The target was a PQQ-like domain protein from Leptospira, of which the sequence may represent a single domain.

Target sequence: MVIHRYDSEGKQLWKKKLGSPNVEDMAISILKLSDGNLLLSGGISGPSSQAVWLLKFSPKGETIWETKQRLGGHNFMGPIIESPDQGFFGVLSDGEGPMIVVKFDSNGRKIWEKKHSQRLYMANKILKNDKGYVILSYTKKKPAQYIDALLIQMDWDGNVSKEALRKNFP

Starting minibinder: MSEEELFEIVRKNYELAELAKEEGKNFVVVPDDDGDIYVVTKPPDDFDSLSEETKKEVFDFASEGYTVVYYDP

Predicted complex (target, then binder):
């Protein structure tokens, strides 16, 4: 992966190649952390294995830690957010299987995962509110000419409490 | 944040993803709290090869606090 940092005026501050050089990497999400560092999430494909990839790095582009974990049979981490305890909460989705949510400790190691019976959605962002996590998602890619938007409210333990669907989106 | 504001975020993310798709590039953009922007690309995709108009829209969108990912696995 190549990471670019730009200032607010669009001037490139630095450009660095991060991640393992001999595997196919896919970045899905990047997150600014409360400690001033950043977390990159995605997947790593290799000749014999695939893994969910988490990379913590500094604003100067220096790697702090990197983890590779097989989670719920998926090889990609979707969106991820920092939890109130400075761990992380993420969504795994491959477009066809069940939605899986995962809690990580502050070192990027899985604490738990929960599989949900909801239909598969593509999640692309997580927000926090006073009740827990809000997952912003789409339905299956290319159902006819329509995309439906799905909002999923979860509590801090990863249980679904509320959903809102908007058909024929945008 | 209201439900309507959340759906507006979903709409804006969709629009940026369609713009990136039209340029044939995959990238992730995230704002920094101080107004800096991090962009992640996978070679041969390169953010610097986007048009100046598209880059400007990406920076404007990120400065509003939106994050966009376009990968079609």
């Amino acid at each position: 992966m190549v990471i670019h940092r730009y200032d607010s005026e669009g001037k490139q501050l630095w450009k660095k190649k991060l991640g393992s050089p001999n595997v196919e990497d896919m970045a899905i999400s990047i997150l600014k952390l409360s400690d001033g560092n950043l977390l990159l999430s995605g997947g790593i494909s290799g000749p014999s294995s695939q893994a969910v990839w988490l990379l913590k790095f500094s604003p100067k582009g220096e790697t702090i830690w990197e983890t590779k974990q097989r989670l719920g049979g998926h090889n990609f981490m979707g969106p991820i957010i920092e939890s109130p305890d400075q761990g992380f909460f993420g969504v795994l989705s491959d477009g066809e299987g069940p939605m899986i949510v995962v809690k990580f400790d502050s070192n990027g190691r899985k604490i738990w995962e929960k599989k949900h019976s909801q239909r598969l959605y593509m999640a692309n962002k997580i927000l926090k509110n006073d009740k827990g996590y809000v997952i912003l998602s789409y339905t299956k890619k290319k159902p006819a000419q329509y995309i439906d938007a799905l909002l999923i409210q979860m509590d801090w333990d990863g249980n679904v409490s509320k959903e809102a669907l908007r058909k024929n989106f945008p | 944040m209201s439900e309507e504001e959340l759906f507006e975020i979903v709409r804006k993310n969709y629009e940026l993803a369609e713009l990136a798709k039209e340029e044939g590039k995959n990238f992730v953009v995230v704002p920094d709290d101080d107004g800096d922007i991090y962009v992640v690309t996978k070679p041969p995709d390169d953010f610097d090869s986007l048009s100046e108009e598209t880059k400007k829209e990406v920076f404007d969108f990120a400065s509003e606090g939106y994050t966009v990912v376009y990968y079609d696995p």

All structures and binding effects described here came from computation rather than measurement.

The first step introduced L6→Y/Y38→W/V68→N into the binder and gave a far better predicted binder. In the first helix, L6 had rested against target L136 and L151; tyrosine also reached L127 and V134 and hydrogen-bonded to N129. On the second strand, tryptophan gave up the hydrogen bond from Y38 to target R5, but kept its packing on R5, W14, L38 and F57 and added I3 and P59. Position 68 had no lasting contact in either form. The larger aromatics plausibly covered more hydrophobic surface, although the individual contributions were not separated. All three substitutions were carried forward.

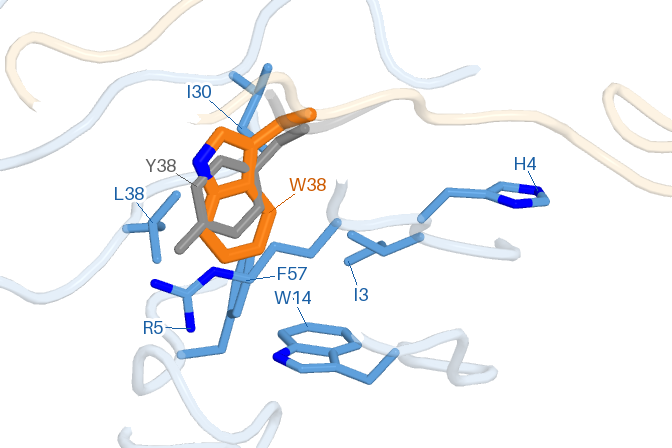
Y38→W beside target I3, R5, W14, L38 and F57, with the old side chain in gray, the new one in orange and target residues in blue. The close-ups each come from a single predicted structure, whose polar contacts are dashed; the text follows the consensus of the predictions, so the two can differ.

The loop substitution P44→D was predicted to be damaging and was not kept. Neither residue made steady contact with the target, but elsewhere binder F47, V69 and Y71 lost their packing on target H4, N124 and M122, respectively. Proline restricts the backbone, so its removal may have loosened the loop.

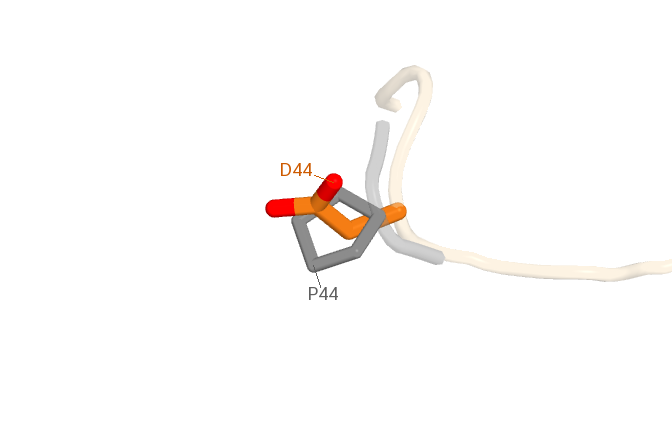
P44→D, with no target residue near enough to be drawn.

E3→R/Y6→M/D34→E yielded a poorer predicted binder than the running best. Binder E3 had only grazed the target, whereas arginine packed on L165 but brought its positive charge close to K162. Methionine retained target L127, L136 and L151 while losing V134 and the hydrogen bond to N129, and binder E34 merely brushed target R5 and K32. Charge repulsion and the loss of the tyrosine were both plausible causes.

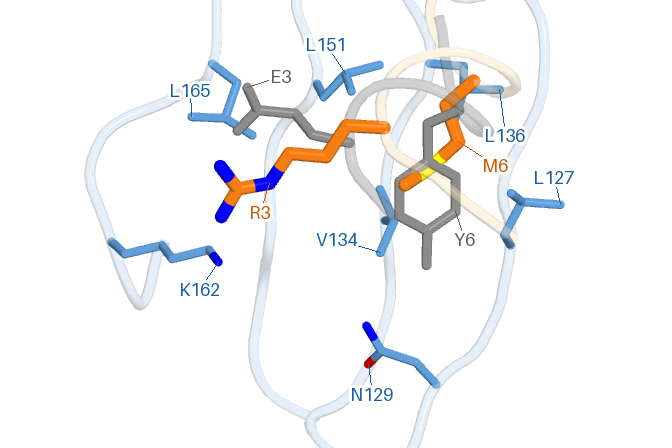
Y6→M and E3→R with target L127, N129, V134, L136, L151, K162 and L165.

V69→F, in the binder's C-terminal loop, was predicted to be damaging. Valine had packed on target I28 and N124; phenylalanine kept N124 but exchanged I28 for P79 and M122. The compact side chain apparently suited this site better, even though the ring found new partners.

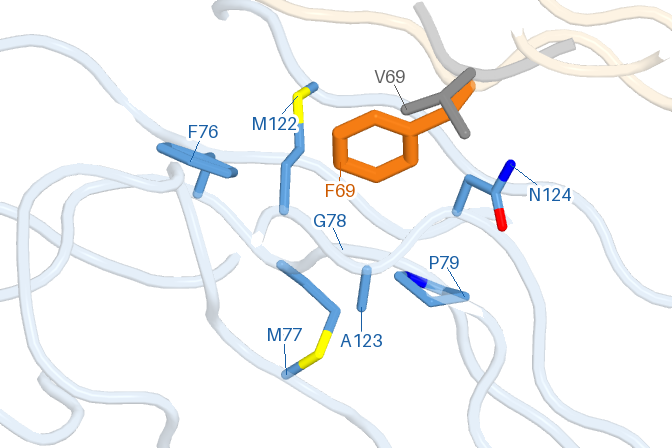
V69→F among target residues including P79, M122 and N124.

A poorer predicted binder came from N13→L/D34→I/D36→E. In the first helix, position 13 moved from target N124 to K125. Position 34 still lacked a steady partner, and glutamate at 36 preserved the salt bridge to target R5 while adding contact with D7. Two hydrophobic residues had replaced polar ones without finding a hydrophobic patch, which may have contributed, but no single cause was evident.

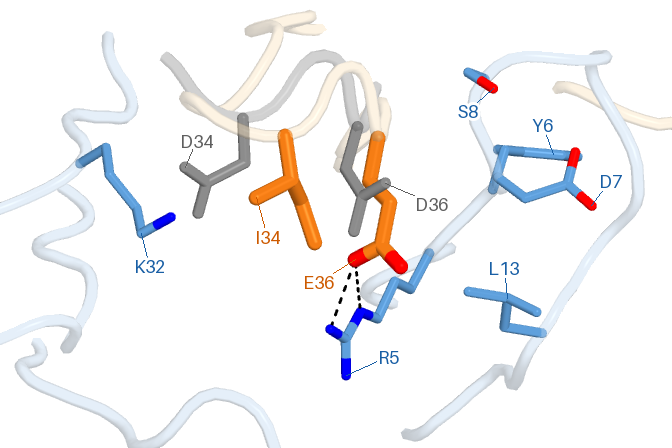
D36→E and D34→I near target R5, Y6, D7 and K32.

The next step, E4→V/V10→A/F59→E, was predicted to be severely damaging. Valine could not maintain the salt bridge from binder E4 to target R166, and glutamate abolished the packing of F59, in the second helix, on target Y6 and G10. Alanine at 10 still touched target L136 and also met F169. The lost ion pair and aromatic contact were likely contributors, though their shares were unknown.

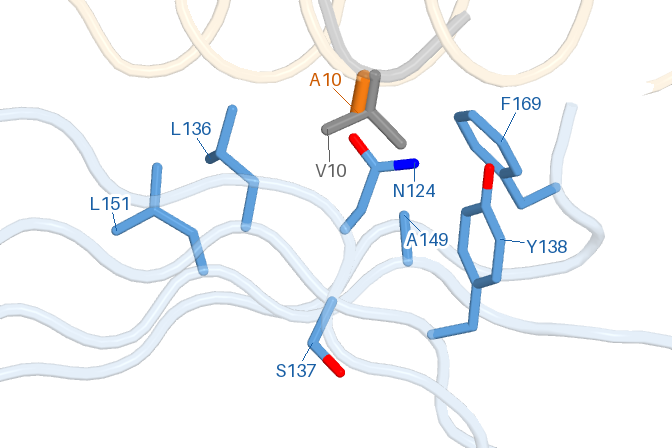
V10→A with target residues including L136, Y138 and F169.

With E4→D/I37→V/W38→I, the design became a far poorer predicted binder. Aspartate preserved the salt bridge to target R166, and valine the backbone hydrogen bonding to target Y6. Isoleucine at 38, however, reached only target I3 and R5, leaving W14, L38, F57 and P59 behind. Removal of the broad indole ring was thus the likeliest explanation, although it was not tested alone.

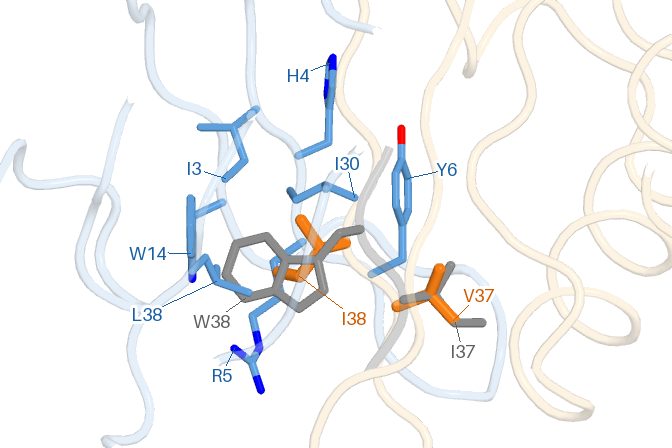
W38→I and I37→V beside target I3, R5, Y6, W14 and L38.

K25→V, in a binder loop, was predicted to be advantageous and joined the running best. Neither lysine nor valine had a steady partner on the target, so the contacts did not explain the gain. An effect on the binder's own conformation was one possibility.

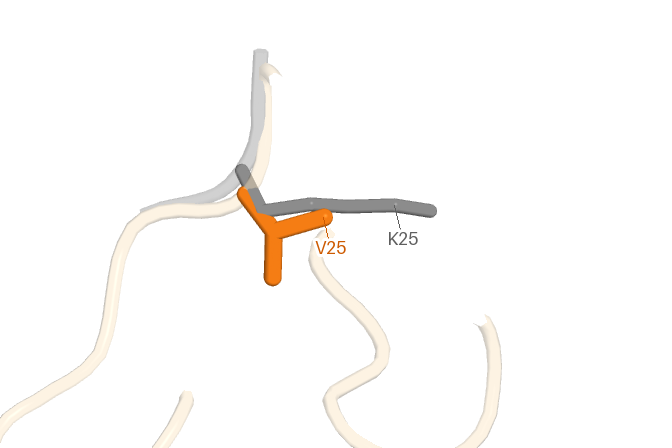
K25→V, with no target residue within drawing range.

The loop substitutions P43→N/F47→K/G65→N produced a far poorer predicted binder. P43 had packed on target V2, F47 on target H4 and Y6, and the backbone of G65 had hydrogen-bonded to target K125. Both asparagines barely reached those partners, and lysine held no steady contact. Polar side chains were probably poor replacements for the packing rings, and losing proline and glycine may also have altered the loop shapes.

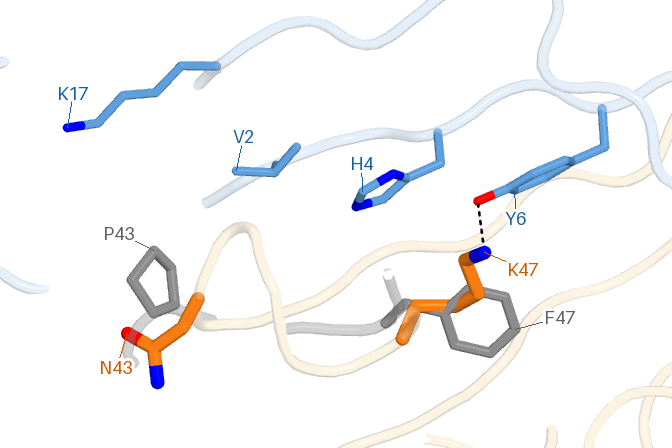
F47→K and P43→N with target V2, H4, Y6 and K17.

D46→G was predicted to be damaging. The aspartate had made only slight contact with target K15; glycine made none that persisted, and the adjacent binder residue, F47, lost target H4. The acid may have offered electrostatic attraction to the lysine or helped to organize its own loop.

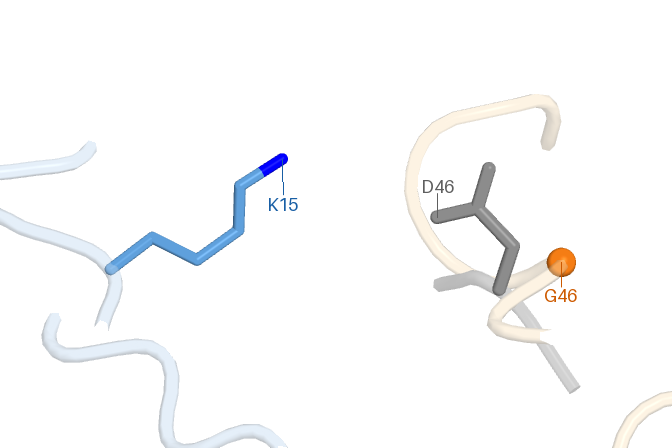
D46→G beside target K15.

E23→S, in the first helix, made a better predicted binder and was carried forward. The position had no steady target contact before or after, but binder W38 gained packing on target I30. This suggested a small adjustment in how the binder sat, without establishing the cause.

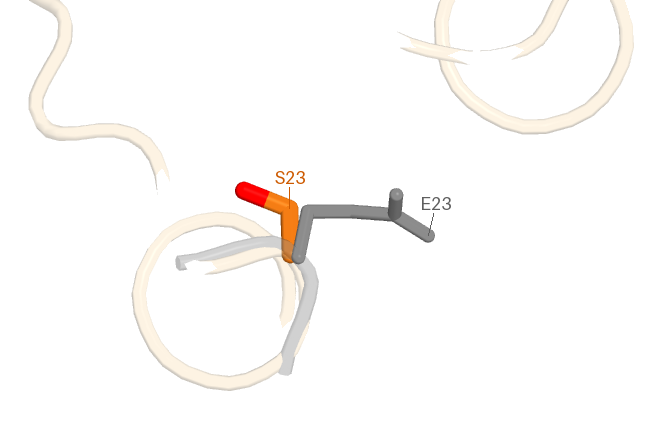
E23→S, with no target residue close enough to show.

Y70→F was predicted to be tolerated, and the running best stayed unchanged. The ring of this binder loop residue still packed on target I28, although the backbone hydrogen bonding to I28 disappeared. The tyrosine hydroxyl therefore seemed dispensable.

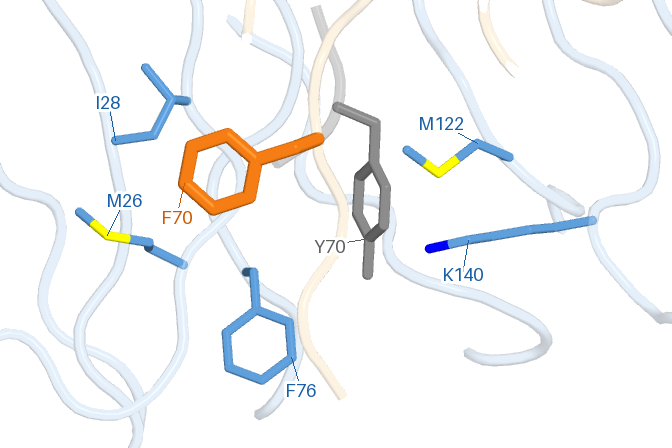
Y70→F with target M26, I28, F76, M122 and K140.

The combination Y6→L/V28→P/T41→S was predicted to be highly damaging. Restoring leucine sacrificed target L127, V134 and the hydrogen bond to N129. On the binder's first strand, V28 had touched target I28, and proline extended this to A27, S29 and I30; however, proline lacks an amide hydrogen and generally fits strands poorly. Serine kept the backbone pairing with target V2 and added a hydrogen bond to H4. The new contacts apparently did not offset the smaller side chain at 6, possible strand distortion, or both.

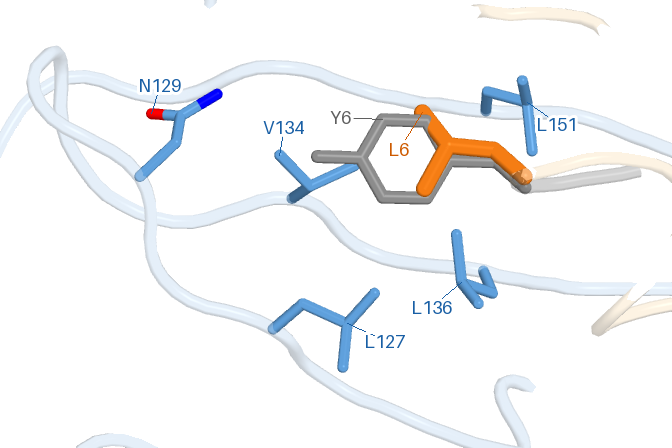
Y6→L with target L127, N129, V134, L136 and L151.

D46→Y left a much poorer predicted binder. Tyrosine lost the slight contact with target K15 and found no replacement, while binder T41 lost its backbone pairing with target V2, and binder V39 and W38 lost target H4 and I30, respectively. Since glycine had also fared poorly, aspartate itself appeared to matter, and the bulky ring may additionally have disturbed the nearby strand.

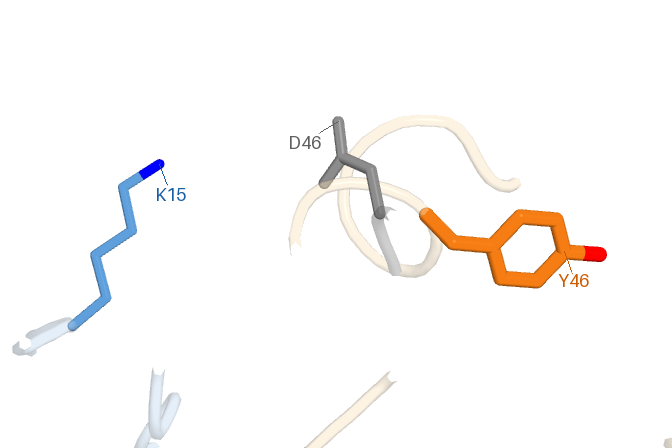
D46→Y beside target K15.

K42→R/F47→W/Y71→F was predicted to be tolerated but did not displace the running best. Arginine retained target M1 and added packing and a hydrogen bond to the backbone of D25. Tryptophan kept target H4 and Y6, now hydrogen-bonding to the latter, and position 71 shifted from target A27 to M122. Meanwhile, binder W38 lost target P59 and binder Y70 lost its backbone pairing with target I28, so gains and losses may have cancelled.

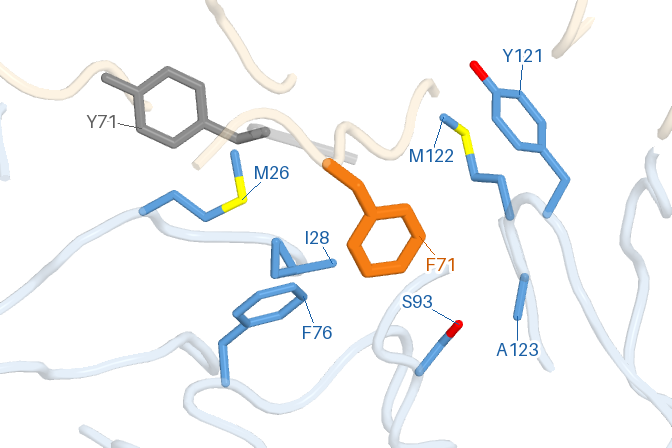
Y71→F, with the old binder overlaid on the new pose, near target M26, I28, F76 and M122.

The best design overall carried L6→Y/E23→S/K25→V/Y38→W/V68→N. It was a far better predicted binder than the starting design, and its interface was modelled with confidence.

Final minibinder: MSEEEYFEIVRKNYELAELAKESGVNFVVVPDDDGDIWVVTKPPDDFDSLSEETKKEVFDFASEGYTNVYYDP

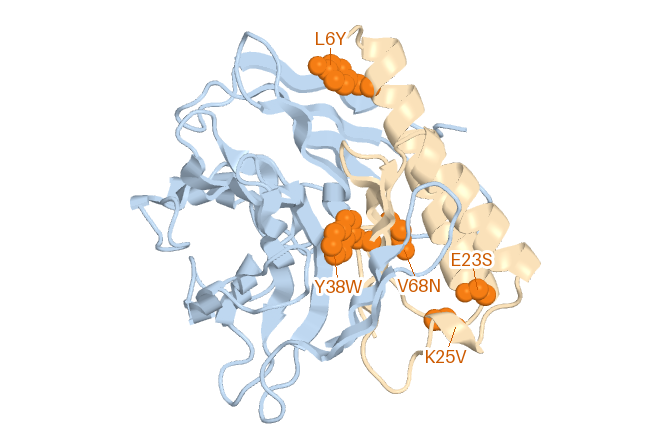
The final complex, with the target in pale blue, the binder in pale orange and side chains that differ from the start as orange spheres.

Taken together, the predictions favored a binder that paired its second strand, through I37, V39 and T41, with the backbone of target Y6, H4 and V2, and laid its first helix over the hydrophobic surface around target L136 and L151. Large aromatics were preferred on both elements, though tested only in combinations: tryptophan at binder 38, against target W14, L38 and F57, and tyrosine at binder 6, within hydrogen-bonding reach of target N129. The favored design also kept aromatic rings at binder 47 and 59 against target Y6, and acids at binder 4 and 36 opposite target R166 and R5. Its loops were best served by proline at 44, aspartate at 46 and compact valine at 69, while serine at 23 and valine at 25 helped without steady target contact. The predictions argued against shrinking the aromatic anchors or replacing them with charged residues, and, more tentatively, against a positive charge near target K162 or a proline in the binder's first strand.